# Editing a minibinder against clostridial MinC

A phenylalanine on a loop of the target stood out at this site, with several binder side chains gathered around it. The target was the probable septum site-determining protein MinC from Clostridia, and the binder was a 92-residue miniprotein. All structures and effects on binding here were computed, so they are plausible estimates rather than measurements.

Target sequence: MASEIICIKGIKNGLLICLDSSRDIEELKANLKAKIESAKGFFSGARFAFHFSAQPLSSSEQQELRQICCQHGLIPDDNIQMPQRTSPSSGIKHTSQAIPVSRGVLEEEMEQATMLVEHSVRSGQKVQFDGNVVILGDVNPGAEIIASGHIVVMGSLRGIAHAGLGGFEEATIMAYNLQPTQLRIANKIARAPEQELRRRSYPEIAYISHGQIVIERYRPSRPLAKSG

Starting binder: HSKRKIAIVEFIFEGKEFKIKAPVEEDNNIEIYDDDGELYQLKAVKVFYDKDGNKYIIEVALNEETYRALVIIKKNGKEVFKGKLFYLVEEQ

Predicted starting complex, target first:
């Protein structure tokens, strides 16, 4: 008895609106309207398709539901389908960037020194280095890593990390388990929850995008999103 | 008095500070999938207008397993920001 009457799934090419077709049409209409309205126009202009949990509704009932969606700016498109999710693919498809980042040869390449720390950093310890820092181990809660360049933690980052000290906004912070208490990149700050997190199966990278520290799954072959 | 978990998502966009509070435990069954197929539950939508009359819609969807928020901002119906941020949980 825990089935949902309406579920909206926002995917790459539009909305898949899943309906419990065993329910009364007036109940479906009221719930559909309320759910679209709760998004306050965020979905306006999106394409959509219905997916029914059991037998499809009659053509006239489907038209009533479609009209509700269209009144809110949605566009019918029966080709919308849930993309088949495969096993975590390597993501080794080369995606074209709209604007490749190229600095040309006029930019001087700076060789930043790199400090390699071949042990975990414990609570109360601080590592500070004018350059990049690579930790072969964990950074425990209460530990702090400060670098003028990038920070890479080949383990769990659970303490504080500050990359890009001195205003280097292109600095990044990467960890196999990114569970920090706080991150800083240049002059931006992000605080993270203290709760024990569920396991993740992938490393993550933090960087500045549009003036804000954002986090992505690390993908070696994928360029980072950058503010334009 | 029930203890409710409230997610707090803070960020700066175009020089303006935002602090968006969303109830974690309410499920409106609006799901947003990111490019990796990870599921986020829509929890908050905020609308504002800038001085030039541009309409912004900020959507905040949460993944409670990772404590990440997917934040999407549309300006006049066009996506101008999409990124994952940390969020904090407070009980009230």
């Amino acid at each position: 008895m825990a089935s949902e009457i309406i579920c909206i799934k926002g995917i790459k090419n539009g909305l898949l609106i899943c309906l419990d077709s065993s329910r009364d049409i007036e109940e479906l209409k009221a719930n559909l309207k309320a759910k679209i309205e709760s998004a306050k126009g965020f979905f306006s202009g999106a394409r959509f398709a219905f997916h029914f949990s059991a037998q499809p509704l009659s053509s006239s009932e489907q038209q009533e539901l479609r009209q509700i969606c269209c009144q809110h700016g949605l566009i019918p498109d029966d080709n919308i389908q849930m993309p088949q999710r495969t096993s975590p693919s390597s993501g080794i498809k080369h995606t074209s960037q709209a604007i490749p980042v190229s600095r040309g040869v006029l930019e001087e390449e700076m060789e930043q020194a790199t400090m390699l720390v071949e042990h975990s950093v414990r609570s109360g310890q601080k590592v500070q280095f004018d350059g990049n820092v690579v930790i072969l181990g964990d950074v425990n809660p209460g530990a702090e890593i400060i670098a003028s360049g990038h920070i890479v933690v080949m383990g769990s980052l659970r303490g504080i990390a500050h990359a890009g000290l001195g205003g280097f906004e292109e600095a990044t912070i990467m960890a196999y388990n990114l569970q920090p208490t706080q991150l800083r990149i240049a002059n931006k700050i992000a605080r993270a929850p203290e709760q024990e997190l569920r396991r993740r199966s992938y490393p993550e990278i933090a960087y500045i995008s549009h003036g804000q520290i954002v986090i992505e799954r690390y993908r070696p072959s994928r360029p980072l999103a950058k503010s334009g | 008095h029930s203890k409710r978990k409230i997610a707090i998502v803070e960020f700066i966009f175009e020089g303006k500070e935002f602090k968006i509070k969303a109830p974690v435990e309410e499920d409106n069954n609006i799901e947003i999938y990111d490019d990796d197929g990870e599921l986020y539950q829509l929890k908050a939508v905020k609308v504002f207008y800038d001085k030039d009359g541009n309409k912004y819609i900020i959507e905040v969807a949460l993944n409670e397993e990772t404590y990440r928020a997917l934040v999407i901002i549309k300006k006049n119906g066009k996506e101008v920001f999409k990124g994952k941020l940390f969020y904090l949980v407070e009980e009230q």

The binder made backbone hydrogen bonds with two separate target strands, one around Ile8 and Gly10, the other at Ile215. Each candidate was built on the current lead, and its edits were kept only if it improved on that lead.

## p.Glu31Leu and p.Tyr33Leu

The variant with p.Glu31Leu and p.Tyr33Leu gave a predicted loss of affinity. Binder Glu31 had formed a salt bridge with target Lys9, while binder Tyr33 lay against target Lys9, Ile11 and Met82. Leucine offers neither charge nor an aromatic ring, which may explain why this candidate could not be placed reliably.

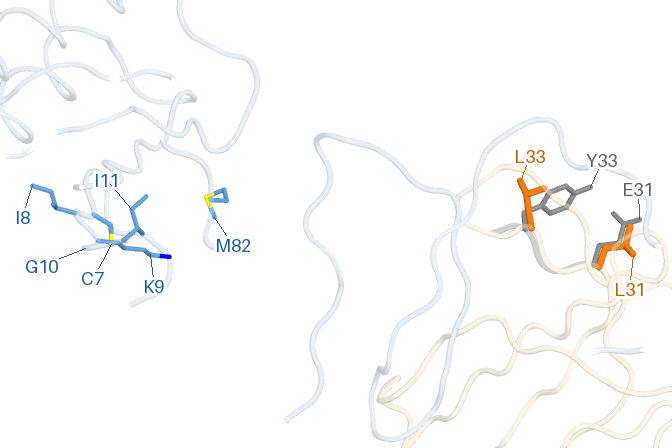
The p.Glu31Leu and p.Tyr33Leu edits, with old side chains gray, new ones orange, and target residues including Lys9, Ile11 and Met82 blue. Throughout, dashed lines are the polar contacts of just the one model drawn; some don't hold up in repeat predictions, and the text doesn't count them.

## p.Glu10Leu and p.Phe81Leu

With p.Glu10Leu and p.Phe81Leu, the modelled interaction was severely undermined. Binder Glu10 had only grazed target Gln212, whereas binder Phe81 rested on target His210 and Val214. Losing the ring seemed the likelier cause, though the edits were not separated and the new pose was uncertain.

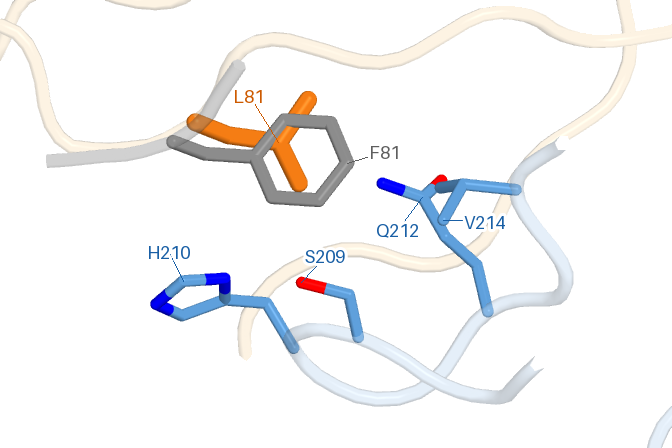
The p.Phe81Leu edit beside target His210, Gln212 and Val214.

## p.Glu65Gln and p.Thr66Val

The model indicated that p.Glu65Gln and p.Thr66Val weakened the interface. Binder Gln65 gained a hydrogen bond to target Arg198, and binder Val66 kept threonine's contact with target Arg200 while adding a backbone bond. These local gains did not explain the result, although binder Val45 lost its backbone bond to target Lys40 elsewhere.

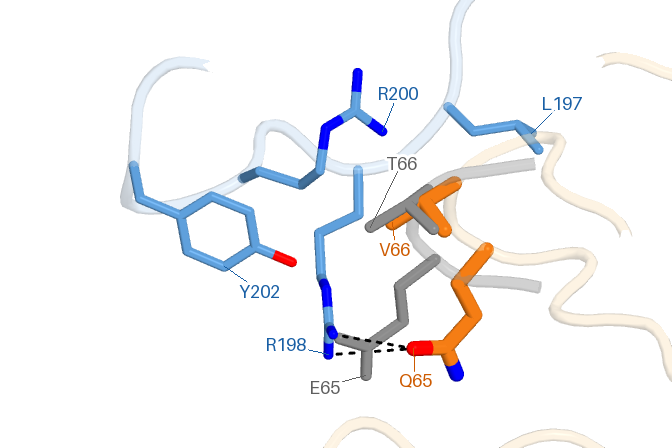
The p.Glu65Gln and p.Thr66Val edits near target Leu197, Arg198 and Arg200.

## p.Lys74Glu and p.Phe86Asn

Combining p.Lys74Glu and p.Phe86Asn brought a large predicted loss of affinity. Binder Lys74 had hydrogen-bonded to the backbone of target Phe42, the loop phenylalanine. Binder Phe86 had occupied a largely hydrophobic pocket including target Leu178, Pro180, Leu183 and Ile215. Glutamate cannot replace lysine as a donor, and asparagine is small and polar, so both edits probably hurt. No dependable pose emerged.

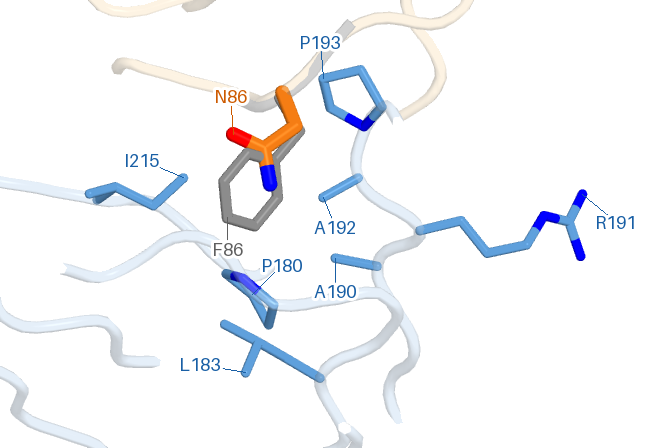
The p.Phe86Asn variant laid onto the earlier design's pose, among target Pro180, Leu183, Ala190 and Ile215.

## p.Asn28Ser and p.Glu38Lys

Owing to p.Asn28Ser and p.Glu38Lys, the computed interaction was undermined. Binder Ser28 preserved the backbone bond to target Lys35. Binder Lys38 still touched target Tyr202 but lacked glutamate's hydrogen bond to it, and a positive charge may have suited this arginine-rich region poorly.

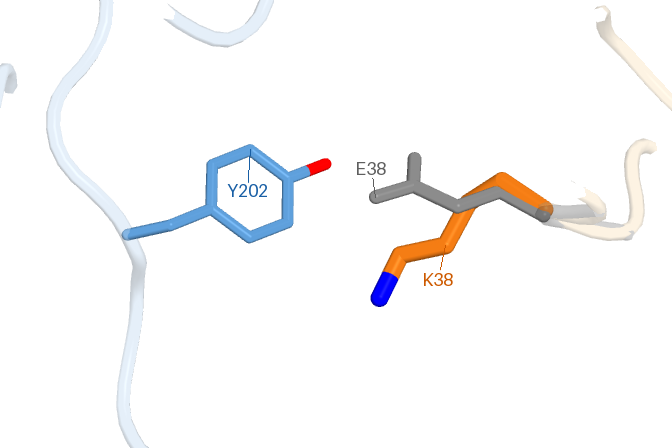
The p.Glu38Lys edit next to target Tyr202.

## p.Glu31Lys and p.Glu38Gln

In the model, p.Glu31Lys and p.Glu38Gln weakened the interface. Binder Lys31 kept neither the salt bridge to target Lys9 nor the backbone pairing with target Ile8 and Gly10, plausibly because the lysines repelled each other. Neighbouring binder Asn28 and Asn29 also lost contacts, and binder Gln38 merely brushed target Tyr202.

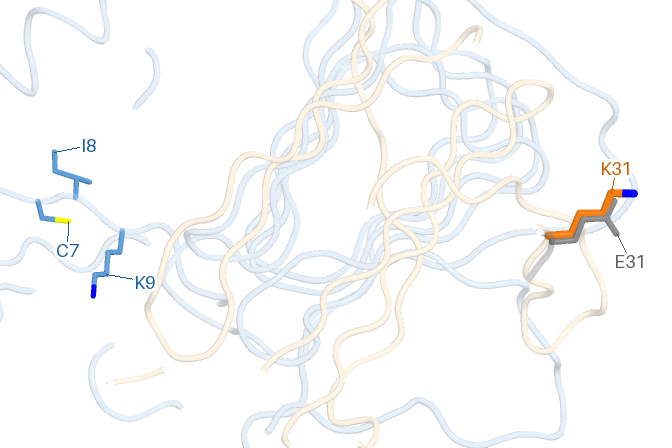
The p.Glu31Lys edit alongside target Cys7, Ile8 and Lys9.

## p.Glu31Arg and p.Asp36Asn

The candidate carrying p.Glu31Arg and p.Asp36Asn lost predicted affinity. The edits removed the acids that had paired with target Lys9 and Arg219, respectively. Poorer charge complementarity was a reasonable inference, but the pose was too uncertain to show new contacts.

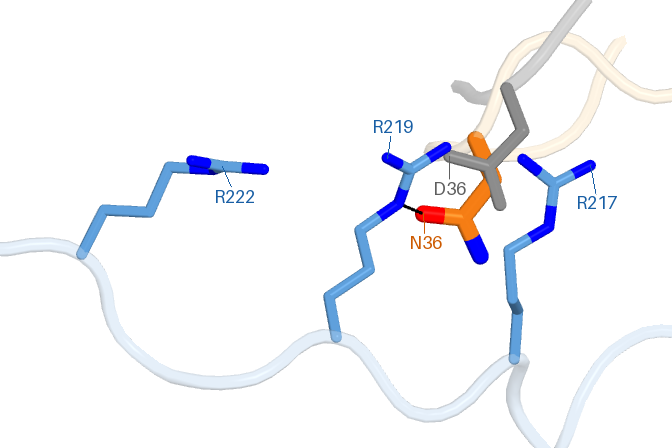
The p.Asp36Asn edit near target Arg217, Arg219 and Arg222.

## p.Leu85Phe and p.Phe86Val

After p.Leu85Phe and p.Phe86Val, the predicted interaction was badly undermined. Binder Leu85 had leaned on target Gln212, and binder Phe86 had reached into the hydrophobic pocket. Valine was presumably too short to do the same, and a ring next door would point from the opposite face of the strand. There was no trustworthy pose to confirm this.

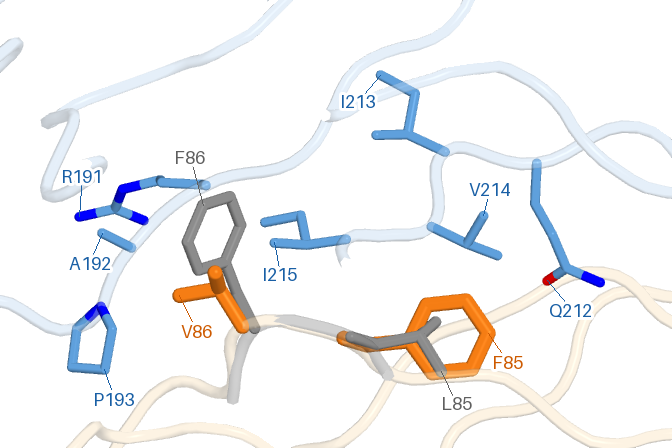
The p.Leu85Phe and p.Phe86Val edits with target Arg191 to Pro193 and Gln212 to Ile215.

## p.Asn29Gly and p.Glu59Asp

The model suggested that p.Asn29Gly and p.Glu59Asp strengthened the interface. Binder Gly29 gave up asparagine's contacts with target Glu4 and Cys7 but kept the backbone bond to target Ile8. Binder Asp59 stayed against target Phe42. The contacts offered no clear reason for the gain, though glycine may have eased the loop into strand pairing. This candidate became the current lead, carrying both edits forward.

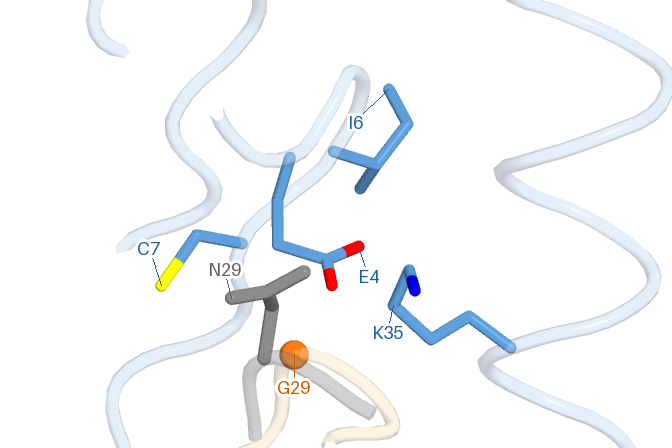
The p.Asn29Gly edit among target Glu4, Ile6, Cys7 and Lys35.

## p.Val47Leu and p.Asp59Ser

Adding p.Val47Leu and p.Asp59Ser left predicted affinity near parity. Binder Leu47 met target Lys40 as valine had, and binder Ser59 still touched target Phe42, suggesting that the acid was dispensable there. Neither edit was kept.

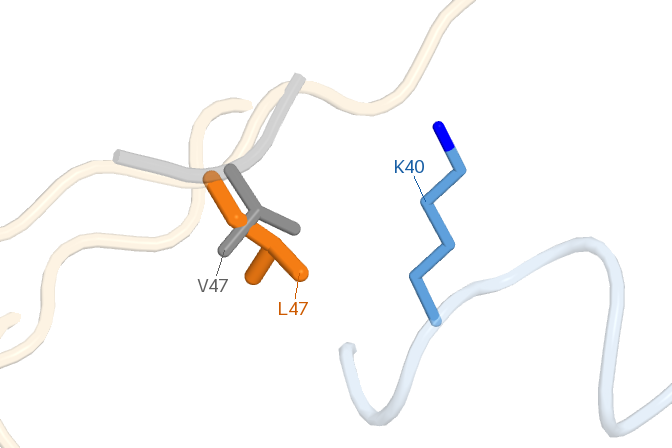
The p.Val47Leu edit beside target Lys40.

## p.Ile32Ser and p.Arg68Lys

With p.Ile32Ser and p.Arg68Lys, the computed interaction was greatly undermined. Binder position 32 made only a glancing contact with target Gly10, before and after. Binder Lys68 retained the salt bridge to target Glu204 but lost arginine's hydrogen bond to the backbone of target Leu178, and binder Phe86 lost touch with target Leu183 and Ala190. Arginine's branched head may have braced that pocket, although serine could also have disturbed the binder's own packing.

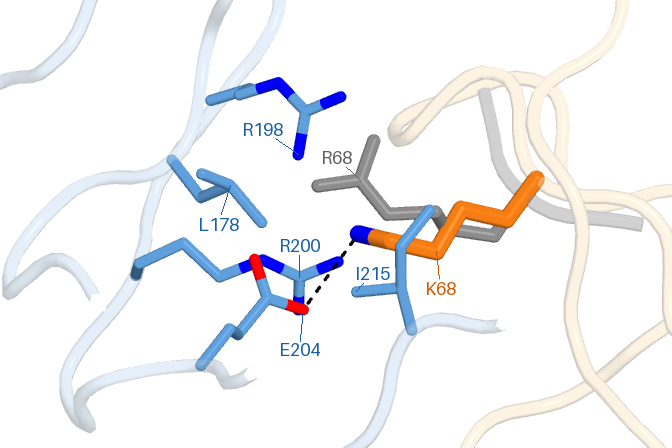
The p.Arg68Lys edit with target Leu178, Glu204 and Ile215.

## p.Ile30Met and p.Tyr33Lys

According to the model, p.Ile30Met and p.Tyr33Lys weakened the interface sharply. Binder Ile30 had nestled against target Ile8 and Phe43, and binder Tyr33 against target Lys9, Ile11 and Met82. Neither replacement held a stable contact, and binder Gly29 lost its backbone pairing too. Flexible chains probably supported this strand less well than the branched and aromatic originals.

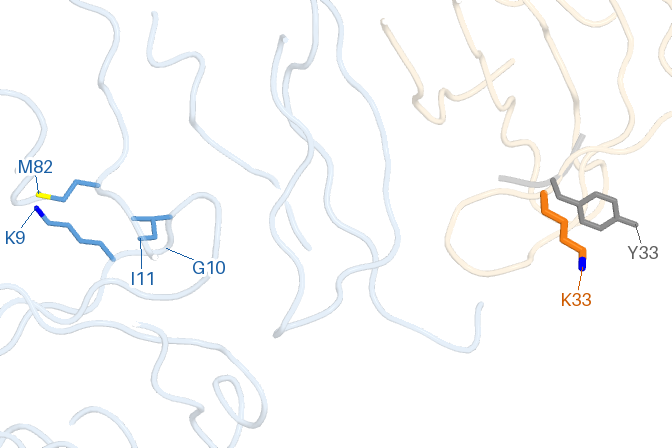
The p.Tyr33Lys edit near target Lys9, Gly10, Ile11 and Met82.

## p.Glu65Ile and p.Lys74Asn

The variant with p.Glu65Ile and p.Lys74Asn showed a predicted drop in affinity. Binder position 65, previously marginal, now met target Arg199. Binder Asn74 remained against target Phe42 but no longer bonded to its backbone, presumably because asparagine lacked lysine's reach.

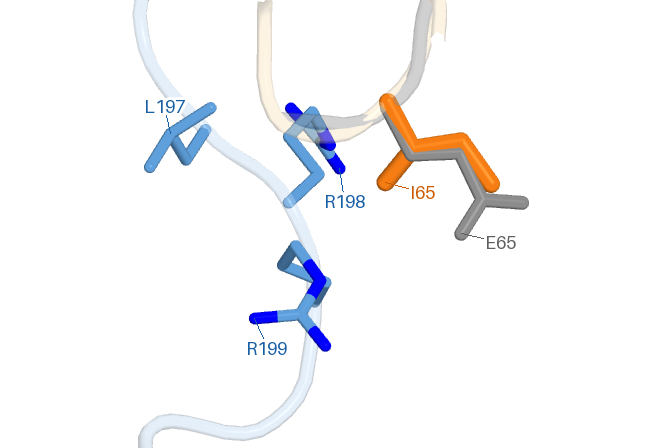
The p.Glu65Ile edit beside target Leu197, Arg198 and Arg199.

## p.Glu31Arg and p.Arg68Lys

Because of p.Glu31Arg and p.Arg68Lys, the modelled interaction was heavily undermined. Binder Arg31 only skimmed the target strand around Lys9, and backbone pairing failed at binder positions 29, 31 and 33, consistent with charge repulsion. Binder Lys68 again held target Glu204 but missed target Leu178. Both patches suffered, so neither edit could take the blame alone.

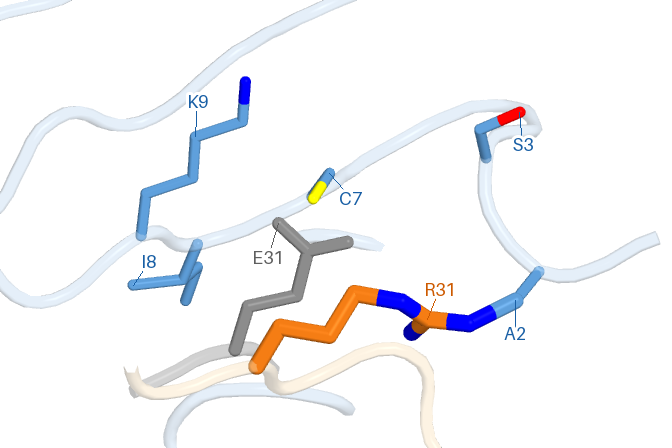
The p.Glu31Arg edit with target Cys7, Ile8 and Lys9.

## p.Ile30Phe and p.Glu38Asn

The model had p.Ile30Phe and p.Glu38Asn weakening the interface by a wide margin. Binder Phe30 kept target Phe43 but exchanged target Ile8 for Lys35 and Ala39 on the target's helix, while binder Tyr33 lost target Ile11 and Met82. Since binder Asn38 preserved the hydrogen bond to target Tyr202, displacement by the bulky ring seemed the better explanation.

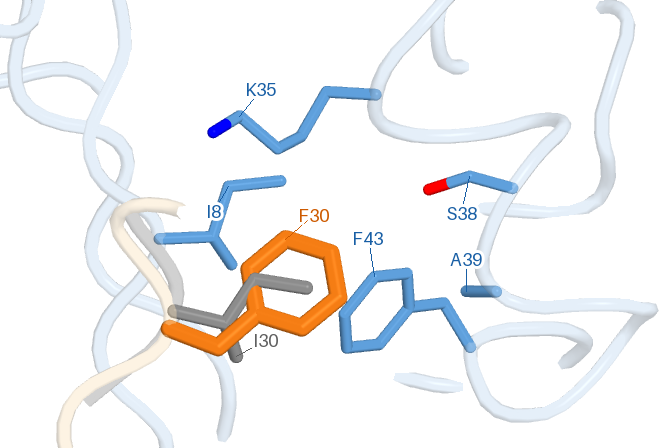
The p.Ile30Phe edit among target Ile8, Lys35, Ala39 and Phe43.

## p.Asp59Gly and p.Glu64Pro

Together, p.Asp59Gly and p.Glu64Pro gave a predicted gain in affinity. Binder Gly59 scarcely reached target Phe42, and binder Pro64 lost glutamate's faint contact with target Leu197. Elsewhere, however, binder Val45 now met target Phe42, and binder Ile32 and Leu42 closed onto target Phe43. Removing the aspartate may have let hydrophobic groups settle around those rings, while proline may have stiffened its loop. Both edits passed into the new current lead.

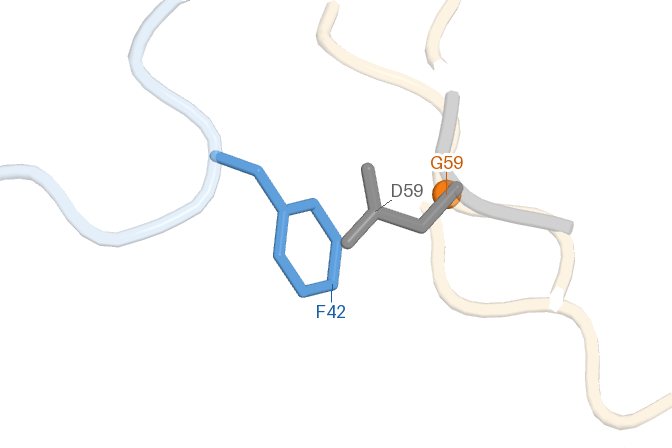
The p.Asp59Gly edit next to target Phe42.

## p.Tyr33Arg and p.Lys84Arg

With p.Tyr33Arg and p.Lys84Arg, the predicted interaction was severely undermined. Binder Arg84 kept the backbone pairing with target Ile215 and added a salt bridge to target Glu204. Binder Arg33, however, lost tyrosine's packing and its backbone bond to target Gly10, and binder Glu31 lost its salt bridge to target Lys9. Those losses apparently outweighed the additions.

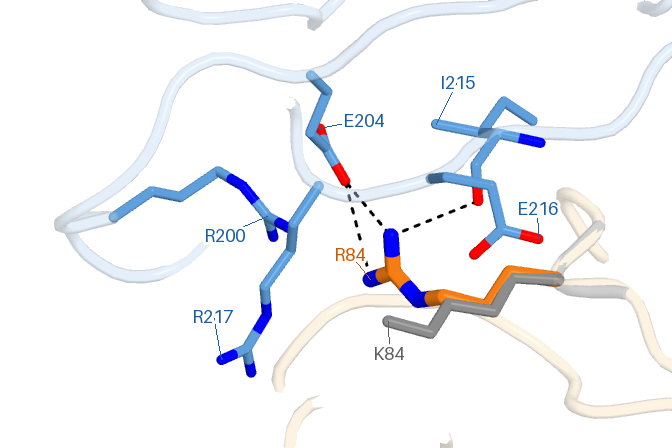
The p.Lys84Arg edit near target Glu204, Ile215 and Arg217.

## p.Phe86Val and p.Val89Gly

The model indicated that p.Phe86Val and p.Val89Gly weakened the interface. Binder Val86 had no lasting hold on the pocket that phenylalanine had filled, and binder Gly89 lost valine's contact with target Gln195. Every candidate lacking this ring fared worse, which pointed to its importance, although it was never edited alone.

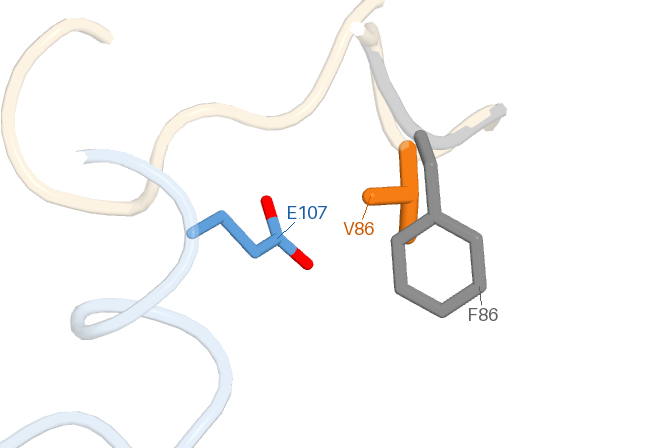
The p.Phe86Val edit, with the old binder laid onto the new pose and target Glu107 drawn.

## The resulting design

The best design was the lead produced by p.Asp59Gly and p.Glu64Pro. Relative to the start it carried p.Asn29Gly, p.Glu59Gly and p.Glu64Pro, and it was predicted to bind far better, with a confidently modelled interface.

Final binder: HSKRKIAIVEFIFEGKEFKIKAPVEEDNGIEIYDDDGELYQLKAVKVFYDKDGNKYIIGVALNPETYRALVIIKKNGKEVFKGKLFYLVEEQ

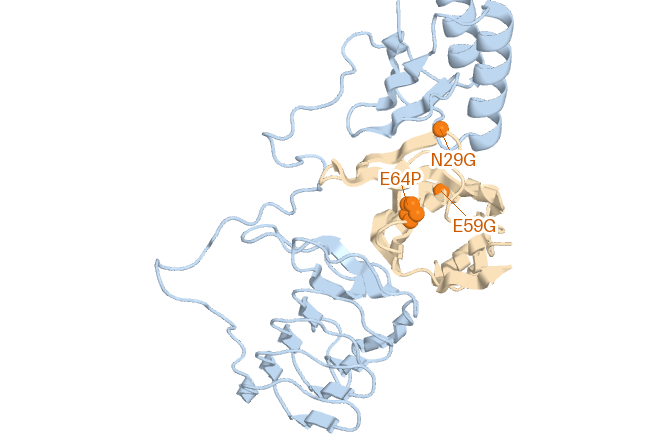
The whole final complex, with the target pale blue, the binder pale orange, and side chains that differ from the start as orange spheres.

## What this target wanted from a binder

The predictions favored a binder strand paired with target Ile8 and Gly10, carrying a compact branched Ile30, an acidic Glu31 facing target Lys9, and an aromatic Tyr33 over target Ile11 and Met82. At the other patch they favored binder Phe86 in the hydrophobic pocket, binder Phe81 against target His210 and Val214, and binder Arg68 linking target Glu204 with the backbone of target Leu178. Around target Phe42 and Phe43, they preferred aliphatic packing, glycine at binder position 59 and a long donor such as binder Lys74.

Because edits came in pairs, these preferences remained inferences. The predictions argued against positive charge at binder positions 31, 33 and 38, extra bulk at 30, and removal of the rings at 33, 81 and 86. New peripheral contacts did not rescue candidates that lost central ones, and the predicted gains came from trimming side chains and altering loops while those anchors stayed in place.